# Antibody Fv design against sulfur carrier protein ThiS

The target is sulfur carrier protein ThiS from a Bdellovibrionales bacterium.

Target sequence: MRVVVNGEPREAPPHVSLLDLLRTLDMEKPYIAVCVNMSCVPKFQFESFELQENDEIEILVPYQGG

Starting Fv, with heavy (H:) and light (L:) chains each numbered sequentially: VH: QVQLVQSGAEVKKPGSSVKVSCKASGGSISDGFLSWVRQAPGQGLEWMGWILPAYGIVNYAQKFQGRVIITADESSNTAYMELNSLKSEDTAVYYCAKETVREGDEDVLITLLYLDIWGQGTMVTVSS VL: DIVLTQTPLSLPVSLGDQASISCRSSQSLLHSNGNTYFHWYLQKPGQSPKLLIYKVSNRFSGVPDRFSGSGSGTDFTLKISRVEAEDLGVYFCSQSLTLLKRTFGAGTKLELK

Computed backbone of the complex, before any changes:
Amino acid sequence: MRVVVNGEPREAPPHVSLLDLLRTLDMEKPYIAVCVNMSCVPKFQFESFELQENDEIEILVPYQGG
Amino acid sequence: QVQLVQSGAEVKKPGSSVKVSCKASGGSISDGFLSWVRQAPGQGLEWMGWILPAYGIVNYAQKFQGRVIITADESSNTAYMELNSLKSEDTAVYYCAKETVREGDEDVLITLLYLDIWGQGTMVTVSS
Amino acid sequence: DIVLTQTPLSLPVSLGDQASISCRSSQSLLHSNGNTYFHWYLQKPGQSPKLLIYKVSNRFSGVPDRFSGSGSGTDFTLKISRVEAEDLGVYFCSQSLTLLKRTFGAGTKLELK
């Protein structure tokens, strides 16, 4: 299954949850926000949120210098 | 109905700092994104950054990187923008604005669309 | 970066005229979810900007029927069927497709001849 993460195409397992994708990316962090198709998903829904083909995922982290 | 009320006008010297407050009423400062936008006299709108207070996440426009600090205090329902090392070209009206519109009826998703609620603006004059 | 180019920059009118303002985006603002993340704001003299039209053609609450938005992809138009005195000010187009950076057009000043 194809998804787009921060503008980069990636291959993901079919029916993967948002939480499992974040774990694969090593992005399960306490200060993170994730938006799918321009809608931000609350953290308590990460485990139950099933990703779909061609979902556009924006992972937002605290700003770090440059 | 959410409203944003900003602190009063300020006159500053070059090299100093300014901290503008933006207090929400009729809703939570933590509901969705809050942006800061400025407008120099006779000029267009310039986005400075946003904060997502519920997640503790900020993002700054590259132009202001290292000079701007955006914060929020949920207990006082107030956001702040601090701009350091002021220059004469920082003379502008500074606005806070919220992006709180949700598409559909689901309370668990926050949709990022547009700036529908604007503060009244804070004039900051930097004079040499 | 997505650049928004407004034309004209100044639009002199008489009250009762039809007015038309254009905005062109350097990239398509159509998202794969079917939405087009393009909006119009009005800043009246001495006031903060106010949302006028969202997602191309949707009038925000309280916006009169004489305002209409149209367009697709990269080309957008705001029309005012009969200009009233309260419509005078600067009109800004804006895009929200780029989550990390908002972009505004330079503005179109609607003013009396």

All structures and binding changes here are a computational model's predictions, not measurements.

## The heavy and light chain loops

Trial 1 makes the swaps H:Y55W in CDR-H2 and L:H31S in CDR-L1. The starting design has no reliable placement on the target, so the old contacts are unknown. For this variant, the predicted strength of binding grows sharply, and it becomes the template for further swaps. H:Trp55 rests on target Ala33, and L:Ser31 hydrogen-bonds to target Glu56. A small hydroxyl group plausibly suits that carboxylate, but either swap could be responsible.

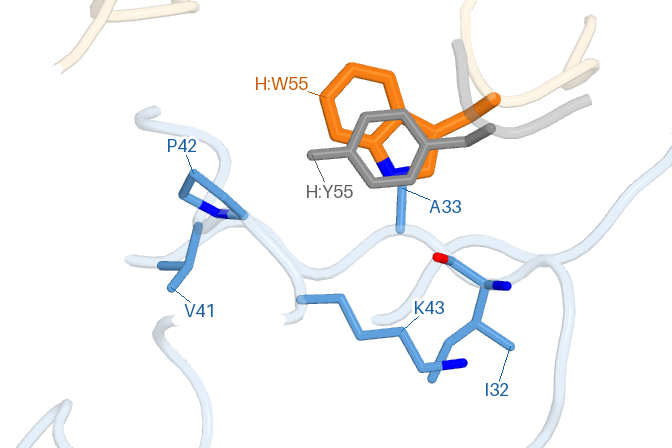
H:Y55W, with the old side chain in gray, the new one in orange, and target Ile32, Ala33, Val41, Pro42 and Lys43 in blue. In every panel, a dashed line is a polar contact in that particular model; the text counts only contacts that most of the models share.

Trial 2 combines H:D107H, H:I110L, L:S31Y and L:K101T. H:Asp107 hydrogen-bonds to target Gln45, and L:Ser31 to Glu56. H:Ile110 lies against target Cys40, their backbones hydrogen-bonded, while L:Lys101 has no lasting partner. The variant is predicted to be a far weaker binder than the template. No dependable complex emerges. One possible cause is that tyrosine is too long to reproduce the serine's bond.

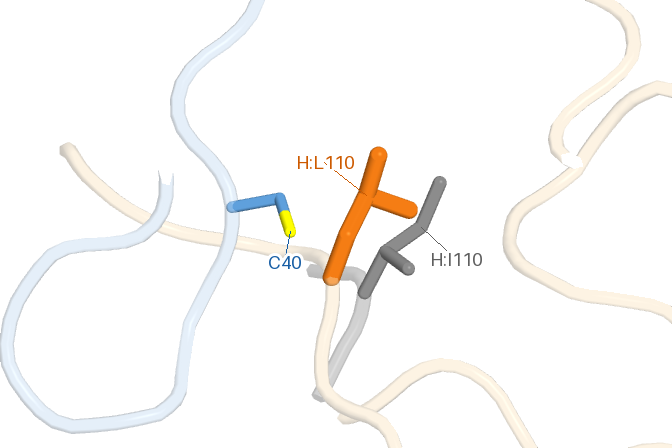
H:I110L beside target Cys40.

Trial 3 pairs H:N59A with L:S96M. H:Asn59 has no stable contact, and L:Ser96 in CDR-L3 grazes target Met38. The takeaway is that predicted binding deteriorates badly. The Fv cannot be placed with confidence. Methionine may crowd Met38, or the asparagine may help shape CDR-H2.

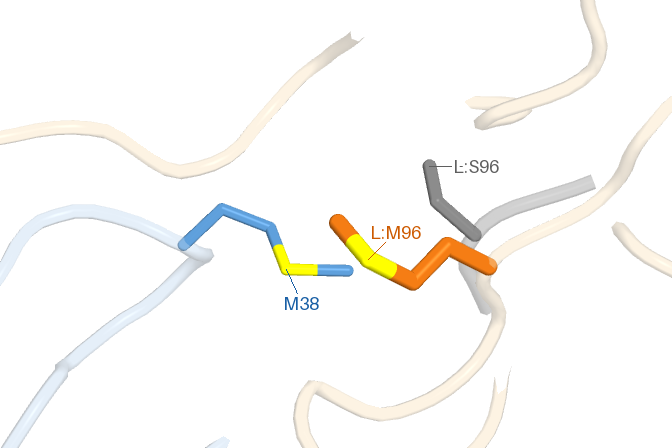
L:S96M beside target Met38.

## CDR-H3, its neighbors and the target's Met38–Cys40 loop

Trial 4 makes H:W50M, H:N59G and H:I110M. H:Trp50 sits against Leu60 on a target strand, H:Ile110 holds target Cys40, and H:Asn59 is unengaged. With these swaps, the complex is expected to form much less readily. There is no trustworthy structure to inspect, but losing a broad aromatic ring and loosening the backbone with glycine could both contribute.

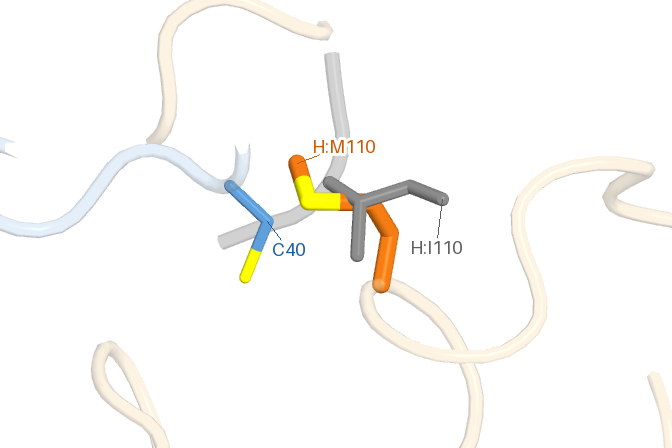
H:I110M next to target Cys40.

Trial 5 changes CDR-H3 with H:T100G and H:T111L. H:Thr100 has no regular partner, whereas H:Thr111 nestles against target Met38 and Ser39. For this variant, the computed strength of binding shrinks greatly. No clear binding mode remains. Leucine may be too bulky for the threonine's place against the loop, and glycine may make CDR-H3 floppier.

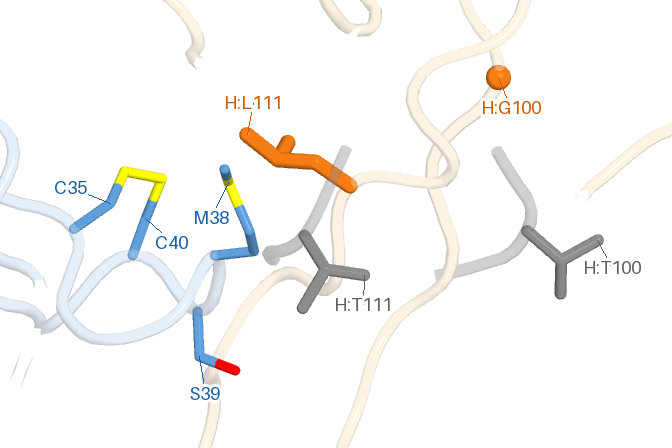
H:T111L and H:T100G with target Cys35, Met38, Ser39 and Cys40.

Trial 6 tries H:F33Y, H:G56S and H:D107G. H:Phe33 in CDR-H1 leans on target Cys40, H:Gly56 brushes Pro62, and H:Asp107 bonds to Gln45. The variant is modelled as a weaker binder than the template. H:Tyr33 keeps the Cys40 contact and H:Gln65 now meets target Tyr63, but H:Ser56 and H:Gly107 hold nothing steadily. The lost bond to Gln45 may be part of the cost.

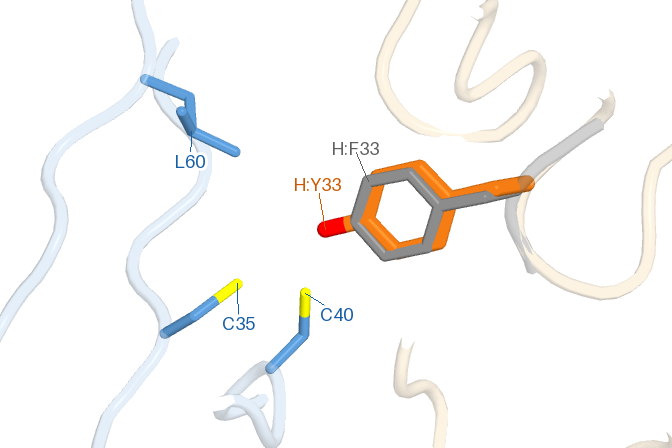
H:F33Y among target Cys35, Cys40 and Leu60.

Trial 7 joins H:V58N with H:I110H. H:Val58 touches target Tyr63, and H:Ile110 pairs with Cys40. The upshot is that predicted binding deteriorates severely. The model finds no convincing arrangement. Both swaps put polar groups where hydrocarbon meets the target, which may cost more in lost hydration than it returns.

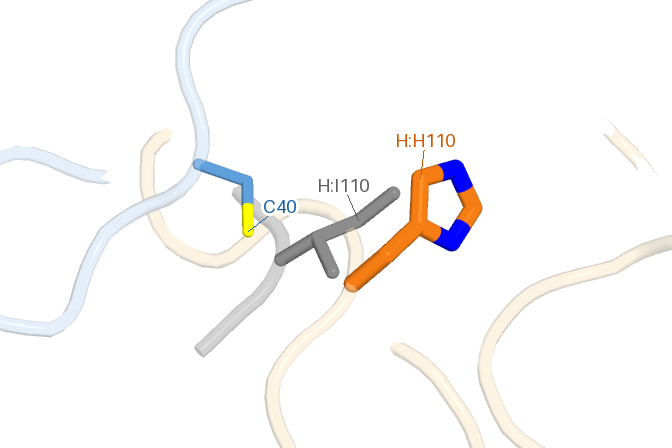
H:I110H next to target Cys40.

Trial 8 makes H:N59A and H:L113S. H:Asn59 lacks a steady partner, while H:Leu113 presses on target Met38. This pair of swaps greatly hurts predicted binding. The Fv loses its defined placement, perhaps because serine cannot cover the greasy methionine as leucine does. H:N59A also features in the loss in trial 3, so it remains a suspect.

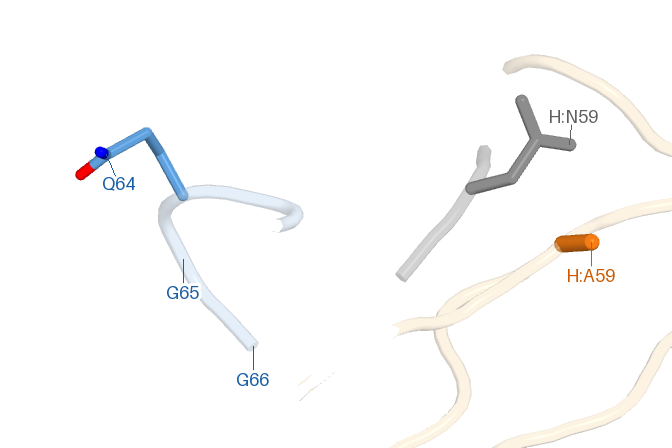
H:N59A with target Gln64, Gly65 and Gly66.

Trial 9 combines H:W55F with H:T111L. H:Trp55 covers target Ala33, and H:Thr111 meets Met38 and Ser39. Upon these swaps, the modelled complex forms far less readily. Its geometry is too uncertain to give contacts. Both variants carrying H:T111L fare badly, which suggests a need for a compact residue there, though neither isolates the swap.

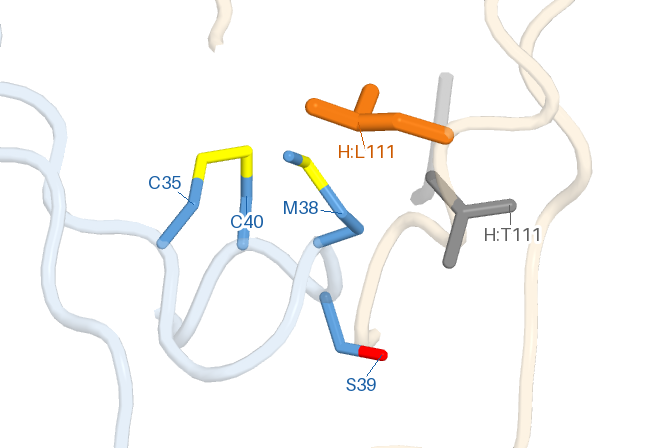
H:T111L facing target Cys35, Met38, Ser39 and Cys40.

## The light chain and the surface around target Glu56 and Glu58

Trial 10 makes H:L112K, L:S32G, L:L99M and L:R102Y. H:Leu112 and L:Arg102 skim target Met38. L:Ser32 hydrogen-bonds to target Glu56 and the Asn54 backbone. L:Leu99 sits among target Cys35, Met38, Glu58 and Leu60, and its backbone bonds to Glu58. For this variant, the predicted strength of binding shrinks drastically. No reliable complex is found. Removing the serine hydroxyl and placing a charge near Met38 are both plausible causes.

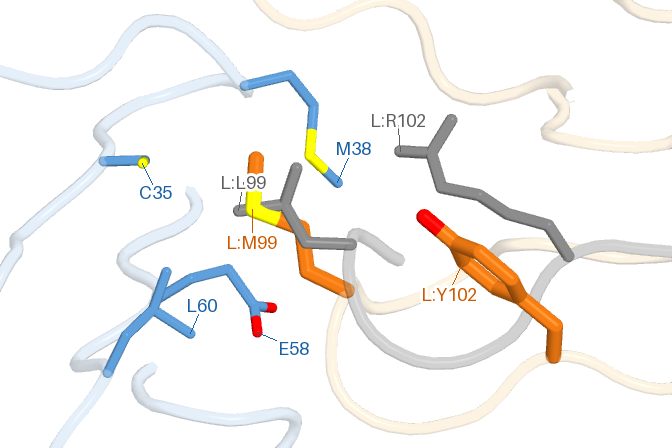
L:L99M and L:R102Y with target Cys35, Met38, Glu58 and Leu60.

Trial 11 tries H:I57W, L:S32F and L:L100V. H:Ile57 lies across target Ala33, Leu60 and Val61, L:Ser32 bonds to Asn54 and Glu56, and L:Leu100 just reaches Glu58 and Leu60. Compared with the template, the variant is the weaker predicted binder.

H:Trp57 contacts target Ile32, Ala33 and Cys40 and bonds to the Ile32 backbone, while H:Trp55 shifts from Ala33 to Pro42. L:Val100 rests on target Leu60. L:Phe32 touches target Arg2, Val4, Pro9 and Asn54 but makes none of the serine's hydrogen bonds. The added packing apparently does not repay the lost polar pairing and the rearranged CDR-H2 contacts.

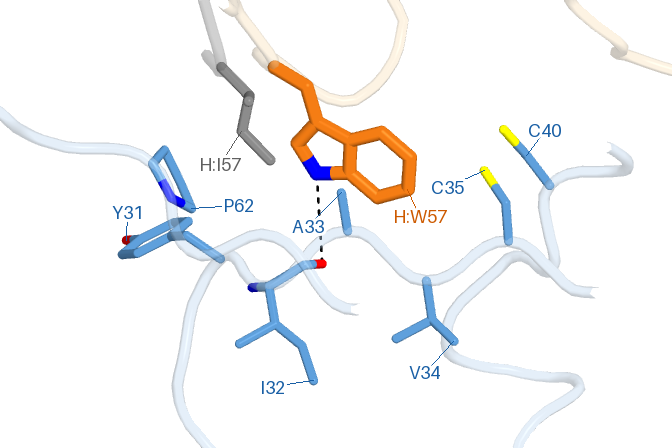
H:I57W amid target residues including Ile32, Ala33, Cys40 and Pro62.

Trial 12 combines H:D107H, H:L112Y, L:S31R and L:R102Y. H:Asp107 bonds to target Gln45 and L:Ser31 to Glu56, while H:Leu112 and L:Arg102 lightly touch Met38. The takeaway is that computed binding deteriorates.

L:Arg31 forms salt bridges with target Glu56 and Glu58 and lies against Met38. H:His107 only grazes target Pro42 and Phe44, and neither new tyrosine finds a partner. Other heavy chain residues pick up target Pro62, Gln45 and Ser39, but H:Ile110 lets go of Cys40 and H:Thr111 loses Ser39. The weakened hold on this loop probably outweighs the attractive charge pairing.

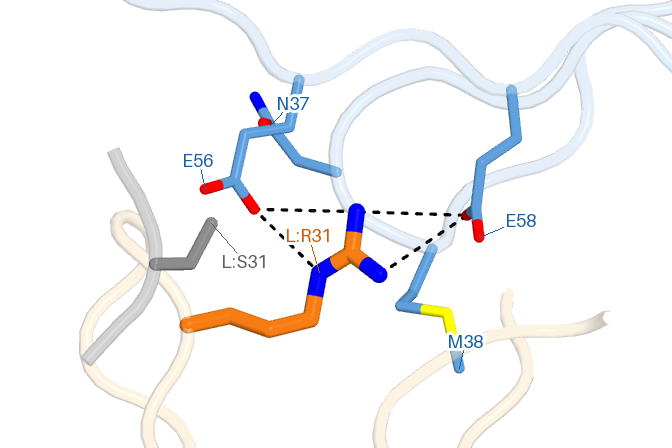
L:S31R with target Asn37, Met38, Glu56 and Glu58.

## The target's strands and the rim of the interface

Trial 13 makes H:W55Y, restoring the starting residue, together with H:L109Y. H:Trp55 rests on target Ala33, and H:Leu109 has no consistent contact. These swaps help predicted binding, and the variant becomes the template. H:Tyr55 covers both Ile32 and Ala33 of the target, and H:Phe33 gains Leu60, while H:Tyr109 remains unengaged. The smaller ring at H:55 may fit the strand more neatly, although the two swaps are not separated. Tryptophan is evidently not needed to keep the gain from trial 1.

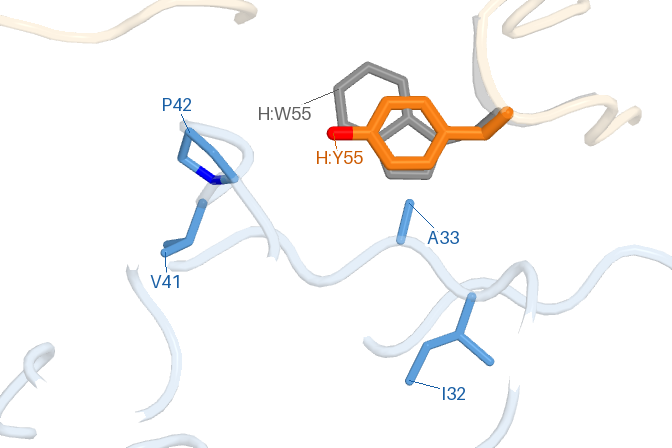
H:W55Y with target Ile32, Ala33, Val41 and Pro42.

Trial 14 pairs H:I29V with H:D107I. In this template, neither old residue touches the target steadily. Upon these swaps, the complex is predicted to form about as readily, so the template is unchanged. The new side chains also lack partners, consistent with tolerant positions outside the core of the interface.

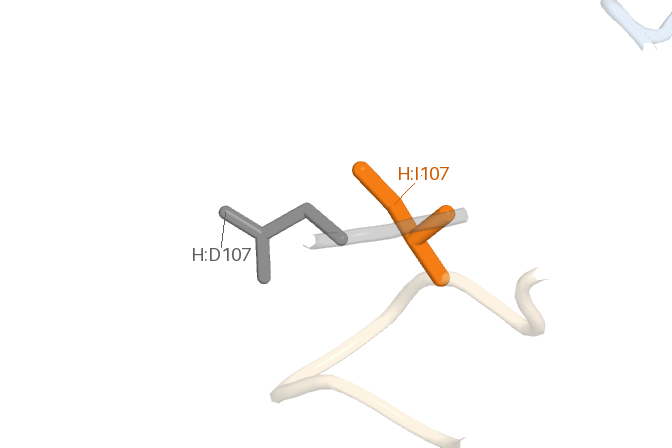
H:D107I, with the old binder laid onto the new pose and no target residue close enough to draw.

Trial 15 makes H:I29V, H:E103V and L:L99I. Only L:Leu99 has regular contacts, with target Cys35, Met38, Glu58 and Leu60. For this variant, the predicted strength of binding grows, and all three swaps enter the template. L:Ile99 keeps the same neighbors but drops the backbone hydrogen bond to Glu58, while H:Leu112 gains a backbone-to-backbone bond with target Met38. Isoleucine's shape or the removal of a negative charge may let CDR-H3 settle closer, but no single swap can be credited.

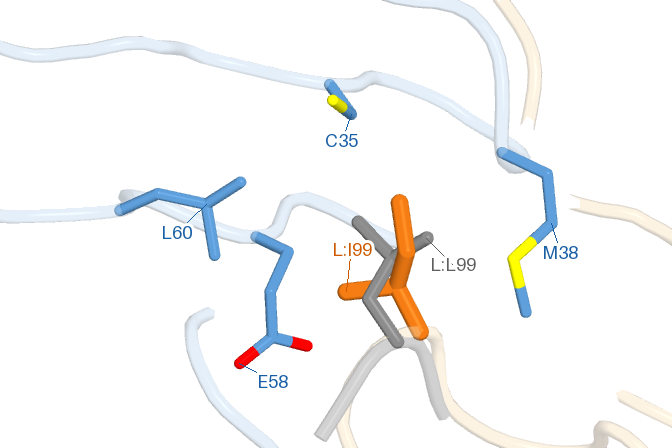
L:L99I among target Cys35, Met38, Glu58 and Leu60.

## CDR-H3 from target Met38 to the short helix

Trial 16 tries H:I110Y and H:L113D. H:Ile110 pairs with target Cys40, and H:Leu113 covers Met38. Built from the template, the variant is computed to be the weaker binder by far. It has no credible placement. Aspartate beside the nonpolar Met38 is a likely liability, echoing the loss when serine takes that position in trial 8.

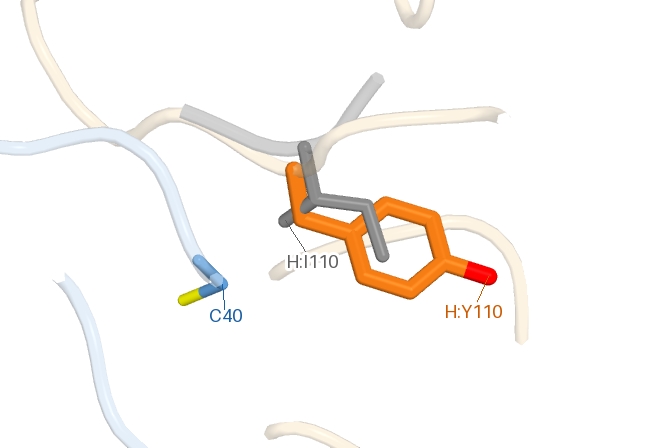
H:I110Y beside target Cys40.

Trial 17 combines H:L34I, H:E106G, H:D107I and H:I110Y. H:Leu34 and H:Glu106 have no steady partners, H:Asp107 now brushes target Phe44 and Gln45, and H:Ile110 holds Cys40. The takeaway is that predicted binding improves, and the variant becomes the template.

H:Tyr110 preserves both the packing and the backbone bond with target Cys40. H:Ile107 settles on Phe44 in the target's helix, and H:Tyr109 now lies against Pro42 and Gln45, hydrogen-bonding to the latter. H:D107I brings no apparent gain in trial 14, so its contact may depend on the accompanying swaps, perhaps on flexibility from H:Gly106. Tyrosine's acceptance at H:110 also points to H:L113D as the likelier problem in trial 16.

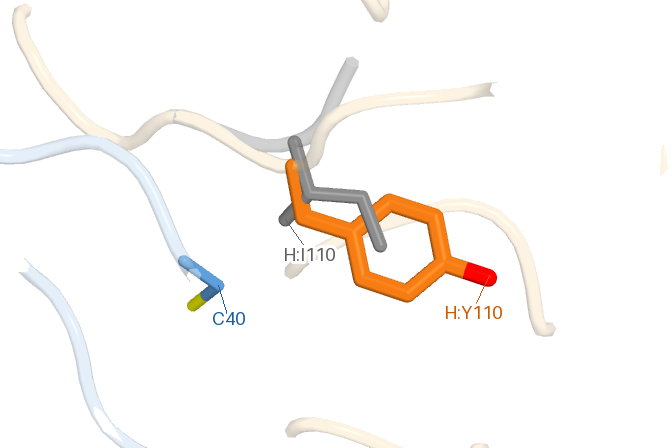
H:I110Y shown with target Cys40.

## The whole interface

The trial 17 variant is the best design overall and is predicted to bind far better than the start. It carries H:I29V, H:L34I, H:E103V, H:E106G, H:D107I, H:L109Y, H:I110Y, L:H31S and L:L99I.

Final sequence: VH: QVQLVQSGAEVKKPGSSVKVSCKASGGSVSDGFISWVRQAPGQGLEWMGWILPAYGIVNYAQKFQGRVIITADESSNTAYMELNSLKSEDTAVYYCAKETVRVGDGIVYYTLLYLDIWGQGTMVTVSS VL: DIVLTQTPLSLPVSLGDQASISCRSSQSLLSSNGNTYFHWYLQKPGQSPKLLIYKVSNRFSGVPDRFSGSGSGTDFTLKISRVEAEDLGVYFCSQSLTILKRTFGAGTKLELK

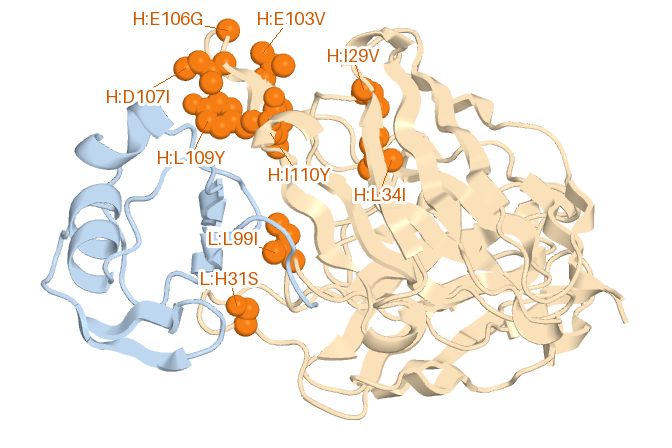
The final complex, with the target in pale blue, the binder in pale orange and side chains that differ from the start as orange spheres.

The predictions favor a CDR-H3 that runs along the target's Met38–Cys40 loop, with backbone bonds from H:110 to Cys40 and from H:112 to Met38. Isoleucine or tyrosine serves at H:110, next to a compact threonine at H:111. Toward the target's helix, nonpolar H:Ile107 suits Phe44, and H:Tyr109 offers Pro42 and Gln45 both a ring and hydrogen-bonding capacity.

On the target's strands, the favored side chains are aromatic or aliphatic. H:Phe33, H:Trp50, H:Tyr55 and H:Ile57 cover the surface around Ala33 and Leu60, and a branched residue at L:99 fits among Cys35, Met38 and Glu58. The polar patch of target Asn37, Asn54 and Glu56 is best matched by small hydrogen-bonding residues, namely L:Ser31, L:Ser32 and L:Asn33. H:Val58, H:Asn59, L:Leu100 and L:Lys101 hold the target's tail at Gln64 and Gly66.

The predictions disfavor variants with bulky residues at L:31 or L:32, leucine at H:111, polar or charged residues at H:113, or a trimmed side chain at H:59. These cautions are inferred from swaps made in groups. More broadly, the predictions favor adding contacts at the rim while keeping the backbone pairing with target Cys40, and even new salt bridges do not rescue the variant that gives it up.